User: The target is a RanBP2-type domain-containing protein from Fusarium.

Target sequence: MATTTTVVRKDHKKWKCNKNISGRLCGTVTSMSNIYCDKCDNRRQTDDEALASDESSIGRMYHLDTSLTEHWEYTSPEPL

Starting antibody Fv, with heavy (HC) and light (LC) chains each numbered sequentially: VH: EVQLQQSGVELVRAGSSVKMSCKASGYTITNYLMNWVKQRPGQGLEWIGYNPRKGKEPTYNEKFKGKTTLTVDKSSNTAYMQLRSLTSEDSAVYFCARANREEDKIGMDYWGQGTTLTVSS VL: DIQMTQIPSSLSASLGDRVSISCRASQDIKYNLNWYQQKPDGTIKLLIYFASNLQSGVPSRFSGSGSGTDYSLTISNLEQEDIATYFCQQDWNKPWTFGGGTKLEIK

The structures and binding effects here are model predictions, so experiments might show something different.

The first variant combines HC K56→R and LC K94→Y. HC K56 rests against target D38 and hydrogen-bonds to its backbone, while LC K94 bonds to the backbone of target C40. Is the variant predicted to bind more tightly than the start?

Advisor: Yes, it is, and it becomes the template for further substitutions. HC R56 keeps the lysine's contacts and also reaches target K39. LC Y94 nestles against target K19, I21 and N42, hydrogen-bonds to N42, and pairs its backbone with those of N20 and S22. That fit plausibly drives the gain, though this variant cannot separate the substitutions.

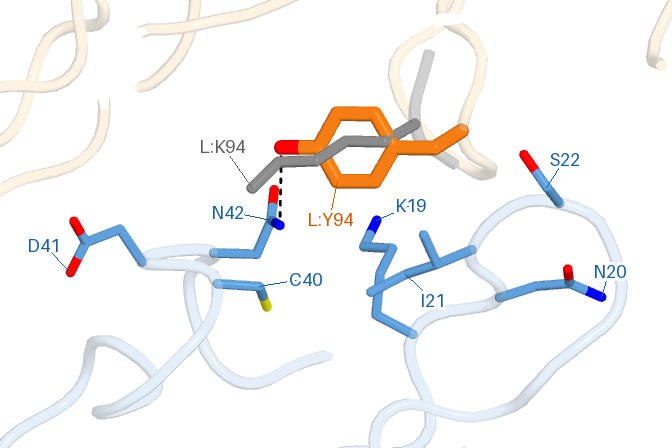
LC K94→Y near target K19, I21 and N42, with the old side chain gray, the new one orange and target residues blue. Here and below, any dashes link polar atoms that lie close in one sampled model; a bond that most other predictions lack is treated as absent in the text.

User: HC R101 contacts target Y36 and forms a salt bridge with D41, while LC S52 grazes target T66. In what direction, if any, would HC R101→P with LC S52→N move binding?

Advisor: Predicted binding stays put, and so does the template. The proline keeps the contacts with target Y36 but gives up D41, and LC N52 settles against target T66. HC R53 and HC R56 form new interactions with target D41, which may compensate.

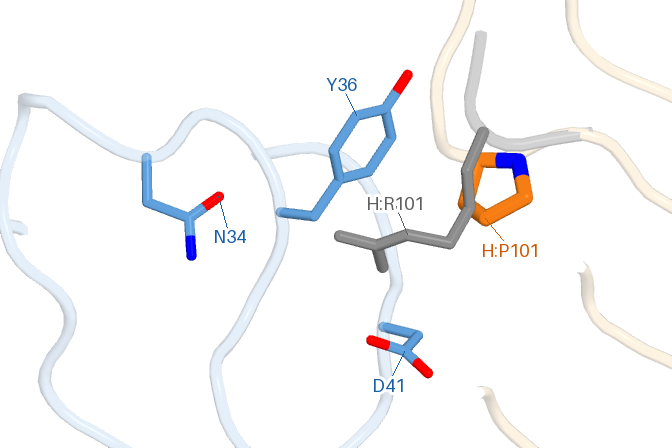
HC R101→P beside target Y36 and D41.

User: HC L33, in CDR-H1, lies against target D41. For HC L33→V, indicate the direction of any change in binding.

Advisor: Upward: predicted binding improves, and the valine joins the template. It still touches target D41, which gains a backbone hydrogen bond from HC R53 and a salt bridge from HC R56. The shorter side chain probably lets these arginines close around the aspartate.

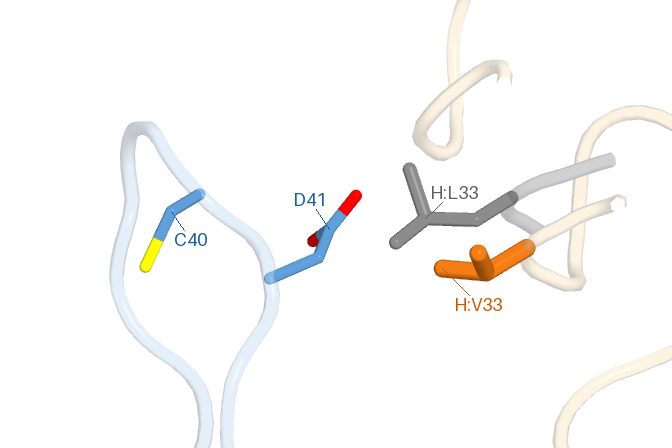
HC L33→V beside target C40 and D41.

User: HC R53 holds target D41 through a salt bridge and a backbone hydrogen bond, and LC N32 hydrogen-bonds to target Q45. Claim: a variant with HC R53→Y and LC N32→P binds about as well as the template. True or false?

Advisor: False; it is predicted to bind worse. The tyrosine finds no lasting contact, the proline only brushes target Q45, and HC R56 loses its salt bridge too. Lost polar contacts at either site could be responsible.

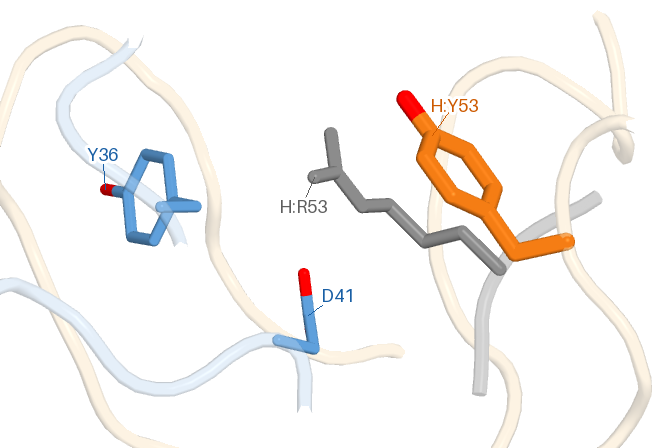
HC R53→Y near target Y36 and D41.

User: Is LC N32→K alone, replacing that same partner of target Q45, tolerated without loss of affinity?

Advisor: No, predicted affinity falls. The lysine still hydrogen-bonds to target Q45, but it puts a positive charge near target K19, and repulsion is a likely cost.

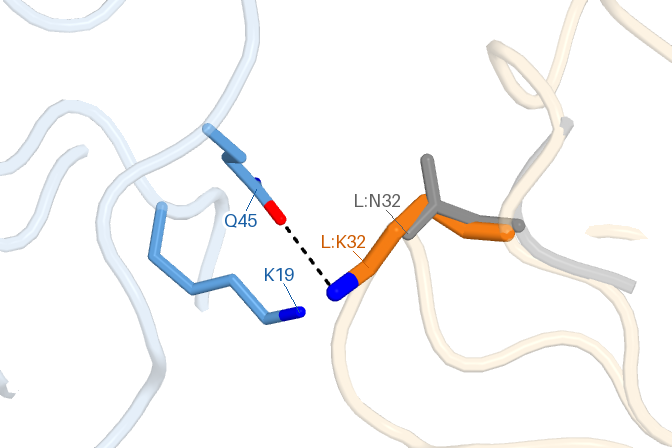
LC N32→K near target K19 and Q45.

User: HC Y50 and LC N53 bond to the target backbone at C40 and T66 respectively, HC P52 touches target D41, and LC Y94 lines the target's K19–S22 loop. Does combining HC Y50→T, HC P52→R, LC N53→M and LC Y94→N give tighter binding?

Advisor: No; predicted binding is far weaker. The antibody cannot be placed reliably on the target, so there are no new contacts to interpret. Disturbing several anchors together may be too much, but no single substitution can be blamed.

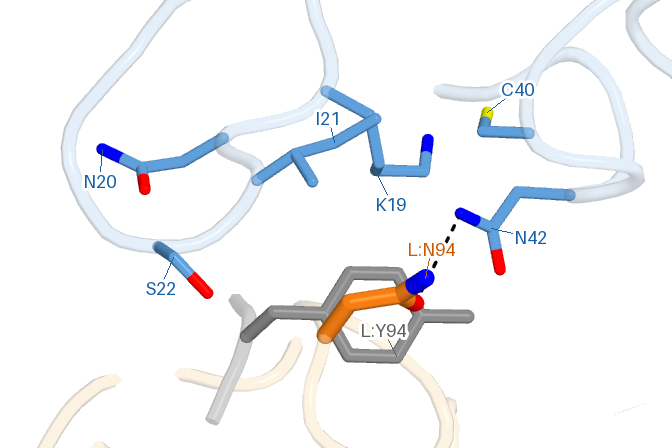
LC Y94→N with target K19, I21 and N42.

User: LC W92, in CDR-L3, covers target Q45 and T46, and its backbone bonds to target K19. Which way, if at all, would LC W92→G move binding?

Advisor: Sharply downward, by prediction. Glycine keeps the backbone bond but has no side chain to cover that surface. LC D91, LC N93 and LC Y94 also lose contacts with target K19 or N20, suggesting that glycine loosens the whole loop. New links from HC E62 to target S22 and LC K30 to target D47 do not make up for it.

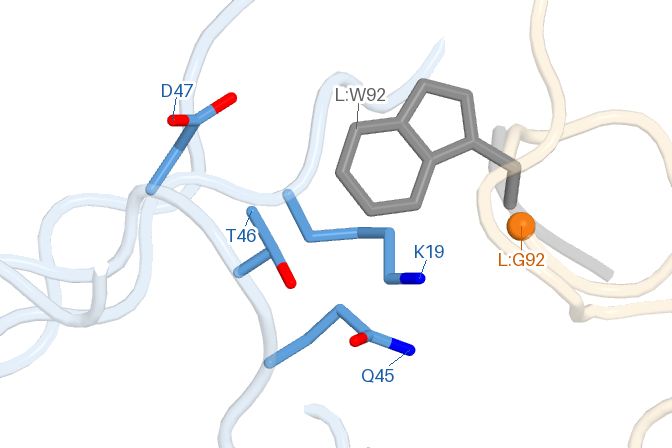
LC W92→G beside target K19, Q45 and T46.

User: LC Y94 sits against target K19, I21 and N42. For LC Y94→R, give the direction of any change in binding.

Advisor: Downward: modelled binding deteriorates greatly. Arginine still touches target I21 and bonds to N20 and N42, but the packing against K19 and N42 and the backbone bond to S22 disappear. A flexible, positive side chain seems a poor replacement for a flat ring beside a target lysine.

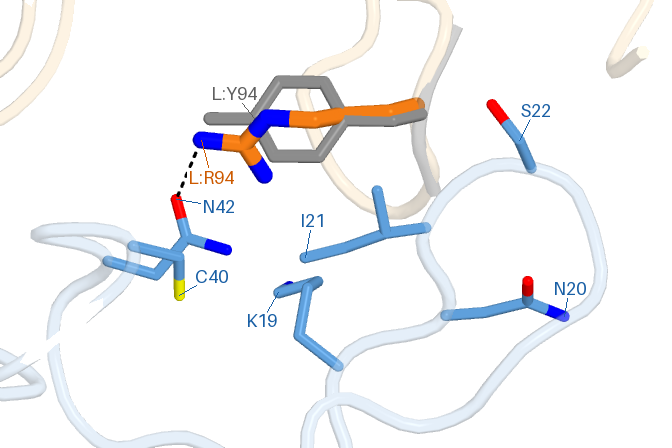
LC Y94→R among target K19, I21, S22 and N42.

User: LC D91 bonds through its backbone to target K19, and LC P95 skims target S22. Claim: LC D91→R with LC P95→D leaves binding about equal to the template's. True or false?

Advisor: True, they are predicted to bind about equally, so the template stays. LC R91 adds a hydrogen bond to target N42, and LC D95 adds one to target S22. However, LC Y94 loses its bond to target N42 and its packing against K19 and I21, so gains and losses may cancel.

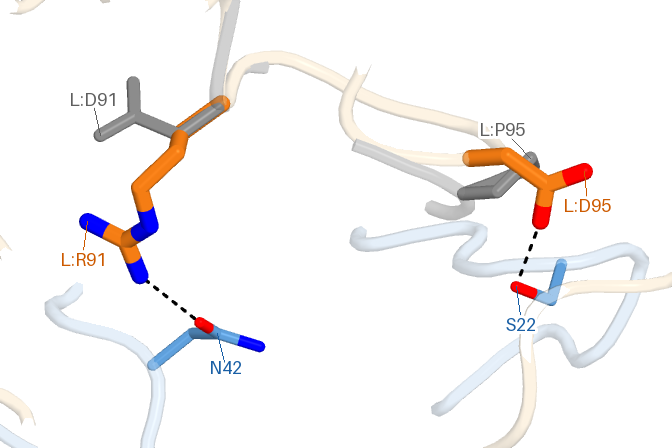
LC D91→R and LC P95→D with target S22 and N42.

User: Returning to the tryptophan over target Q45 and T46, is LC W92→R tolerated without loss of affinity?

Advisor: Yes, with predicted affinity essentially unchanged, though the template keeps tryptophan. Arginine retains the backbone bond to target K19, bonds to the backbone of T46 and forms a salt bridge with D47. Unlike glycine, it appears to repay the lost packing with polar contacts of its own.

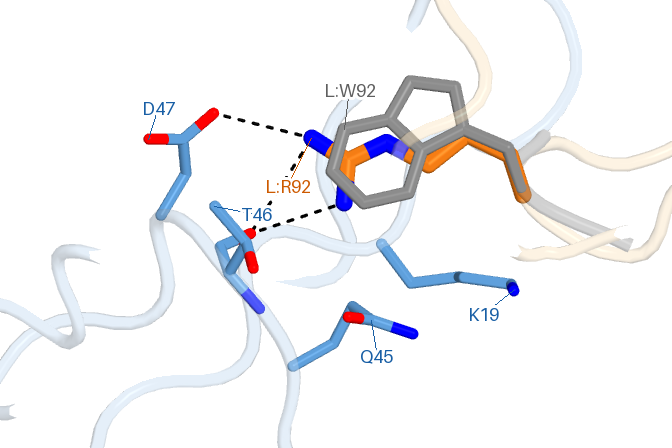
LC W92→R beside target Q45, T46 and D47.

User: HC T59 hardly reaches target I21, while LC F50, in CDR-L2, lies across target L64, T66 and L68. Does the variant with HC T59→I and LC F50→N bind more tightly than the template?

Advisor: No; computed binding is much weaker. HC I59 now rests on target I21, but LC N50 touches only target L68. Taking a ring off this largely hydrophobic patch is a likely cause, although the HC substitution may contribute.

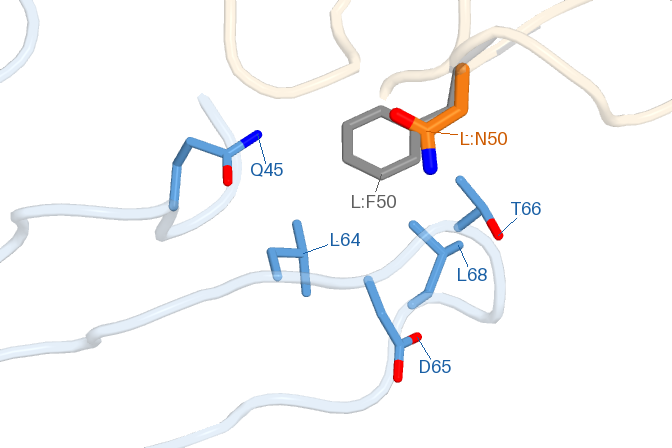
LC F50→N facing target L64, T66 and L68.

User: HC V33 and HC R53 both contact target D41, while HC I106 and framework residue LC Y49 just graze target L68. In what direction, if any, would HC V33→S, HC R53→S, HC I106→V and LC Y49→D together move binding?

Advisor: In neither; predicted binding holds steady, and the template is retained. Both serines hydrogen-bond to target D41, perhaps standing in for the lost packing and salt bridge. HC V106 only brushes target R43, and LC D49 has no stable contact.

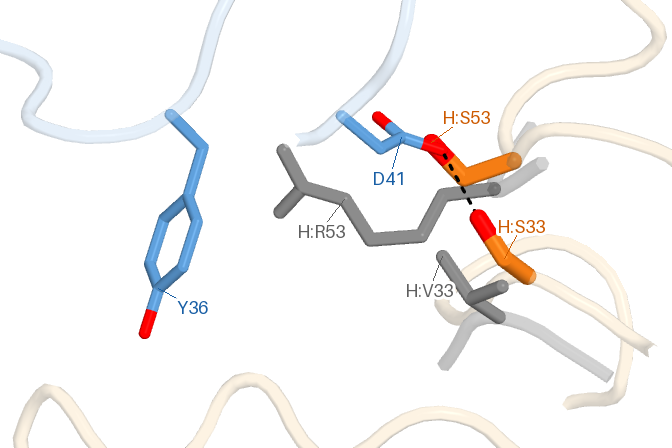
HC R53→S and HC V33→S near target Y36 and D41.

User: In CDR-H3, HC A99 and HC M108 make no lasting target contact, while HC D104 forms a salt bridge with target R43 and touches L68. LC N32 bonds to target Q45. For HC A99→E, HC D104→N, HC M108→L and LC N32→K together, indicate the direction of any change.

Advisor: Upward: predicted binding improves, and all four enter the template. The contacts do not explain why. HC E99 and HC N104 only skim target N42 and L68 respectively, the salt bridge is gone, and HC L108 stays off the target. LC K32 bonds to target Q45 but remains near target K19. Since it is unfavorable alone, the HC substitutions presumably outweigh or relieve its cost.

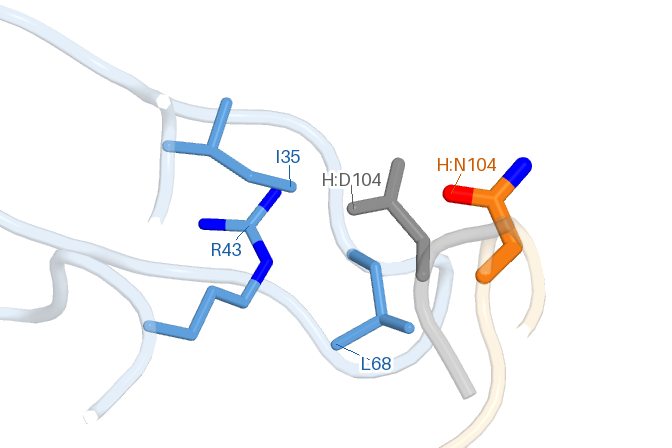
HC D104→N near target I35, R43 and L68.

User: HC V33 rests on target D41, and HC T59 lies at the edge of target I21. Claim: the variant with HC V33→Y and HC T59→F binds about as well as the new template. True or false?

Advisor: False; it is expected to bind far worse. HC Y33 hydrogen-bonds to target D41 and HC F59 meets target I21, but HC Y50, HC P52 and HC R53 lose contacts with target C40, D41 and Y36 respectively. The bulky rings may push their neighbors out of place.

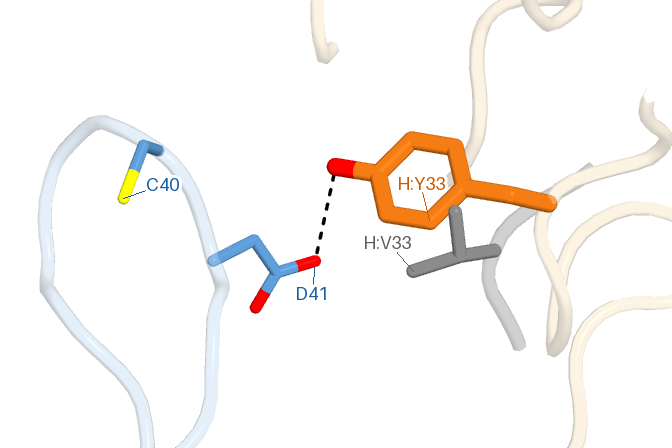
HC V33→Y beside target C40 and D41.

User: HC R101 leans on target Y36 and bonds to the backbone of D41. Is HC R101→D tolerated without loss of affinity?

Advisor: No, predicted affinity is lost. The aspartate touches and hydrogen-bonds to target Y36 but no longer reaches D41. Proline also gives up that contact, at no apparent cost in an earlier template, so the trouble may be negative charge near target D41.

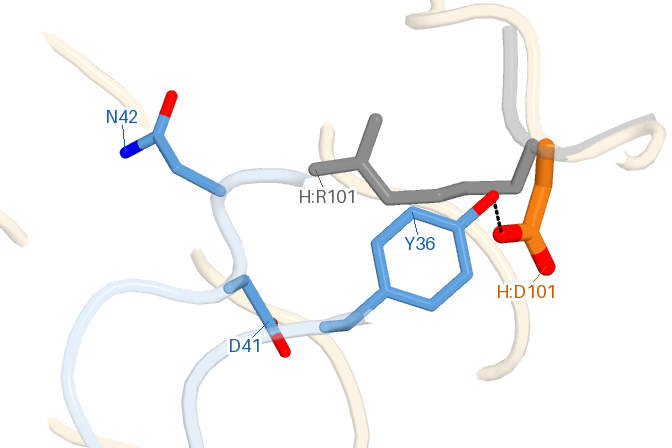
HC R101→D near target Y36, D41 and N42.

User: HC P52 touches target D41, and HC R56 forms a salt bridge with it while also holding target D38. Does HC P52→Y with HC R56→N tighten binding?

Advisor: No; modelled binding is weaker. The tyrosine lies against target K39 and C40, and the asparagine bonds to the backbone of target K39. Neither engages the target's two aspartates, which probably accounts for the loss.

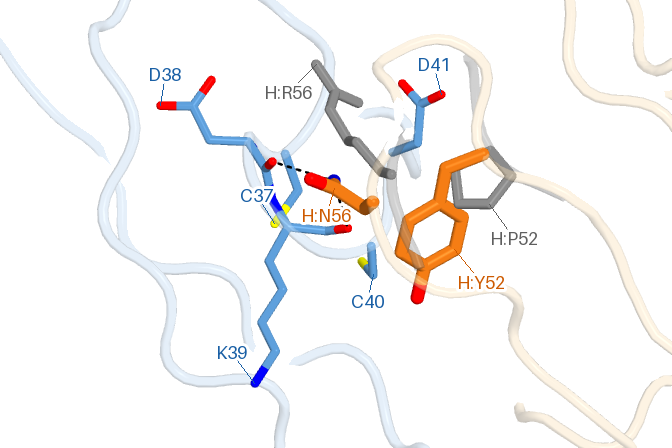
HC R56→N and HC P52→Y along target D38, K39, C40 and D41.

User: LC Y94 still nestles against target K19, I21 and N42. Which way, if any, would LC Y94→K, restoring the starting residue, move binding?

Advisor: Steeply downward in the predictions. Lysine keeps the hydrogen bonds to target N20, S22 and N42 and still touches I21, but loses the packing against K19 and N42. As with arginine, this suggests that the ring's fit and lack of charge matter beyond the hydrogen bonds.

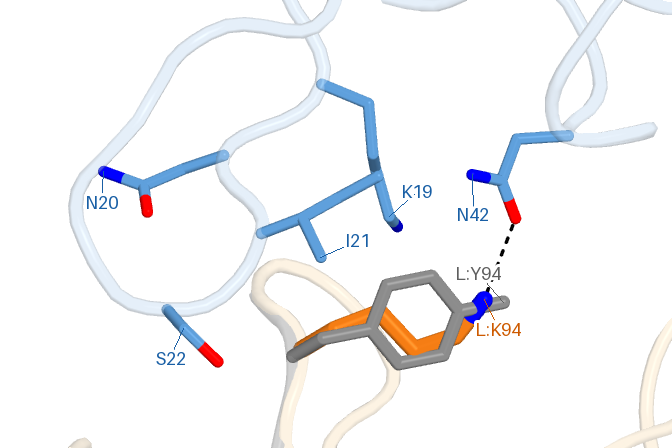
LC Y94→K among target K19, N20, I21, S22 and N42.

User: Which design comes out best overall?

Advisor: The current template, which is predicted to bind far better than the start. It carries HC L33→V, HC K56→R, HC A99→E, HC D104→N, HC M108→L, LC N32→K and LC K94→Y.

Final sequence: VH: EVQLQQSGVELVRAGSSVKMSCKASGYTITNYVMNWVKQRPGQGLEWIGYNPRKGREPTYNEKFKGKTTLTVDKSSNTAYMQLRSLTSEDSAVYFCARENREENKIGLDYWGQGTTLTVSS VL: DIQMTQIPSSLSASLGDRVSISCRASQDIKYKLNWYQQKPDGTIKLLIYFASNLQSGVPSRFSGSGSGTDYSLTISNLEQEDIATYFCQQDWNYPWTFGGGTKLEIK

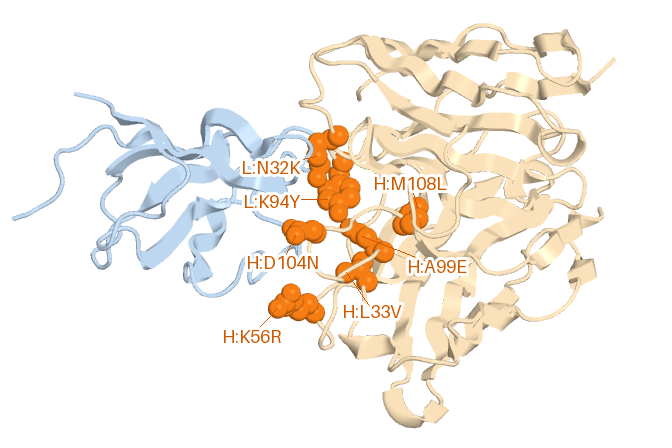
The final complex, with the target pale blue, the binder pale orange and side chains that differ from the start as orange spheres.

User: What does this target want from a binder?

Advisor: On the light chain, the predictions most clearly favor tyrosine at LC 94, against target K19, I21 and N42. LC 92 seems to need a large side chain reaching toward target T46, whether tryptophan or arginine. Phenylalanine at LC 50 appears to suit the patch around target L64 and L68, though that evidence comes from paired substitutions.

On the heavy chain, they favor surrounding target D41 with positive charges and hydrogen-bond donors. That means a small residue at HC 33 and arginines at HC 53 and HC 56, although serines at HC 33 and HC 53 serve about as well in one combination. HC 101 can rest on target Y36 as arginine or proline. The substitutions at HC 99, 104 and 108 are supported only as a group.

The predictions argue against lysine or arginine at LC 94, glycine at LC 92, aspartate at HC 101, lysine at LC 32 on its own, and bulky rings at HC 33 and HC 59 together.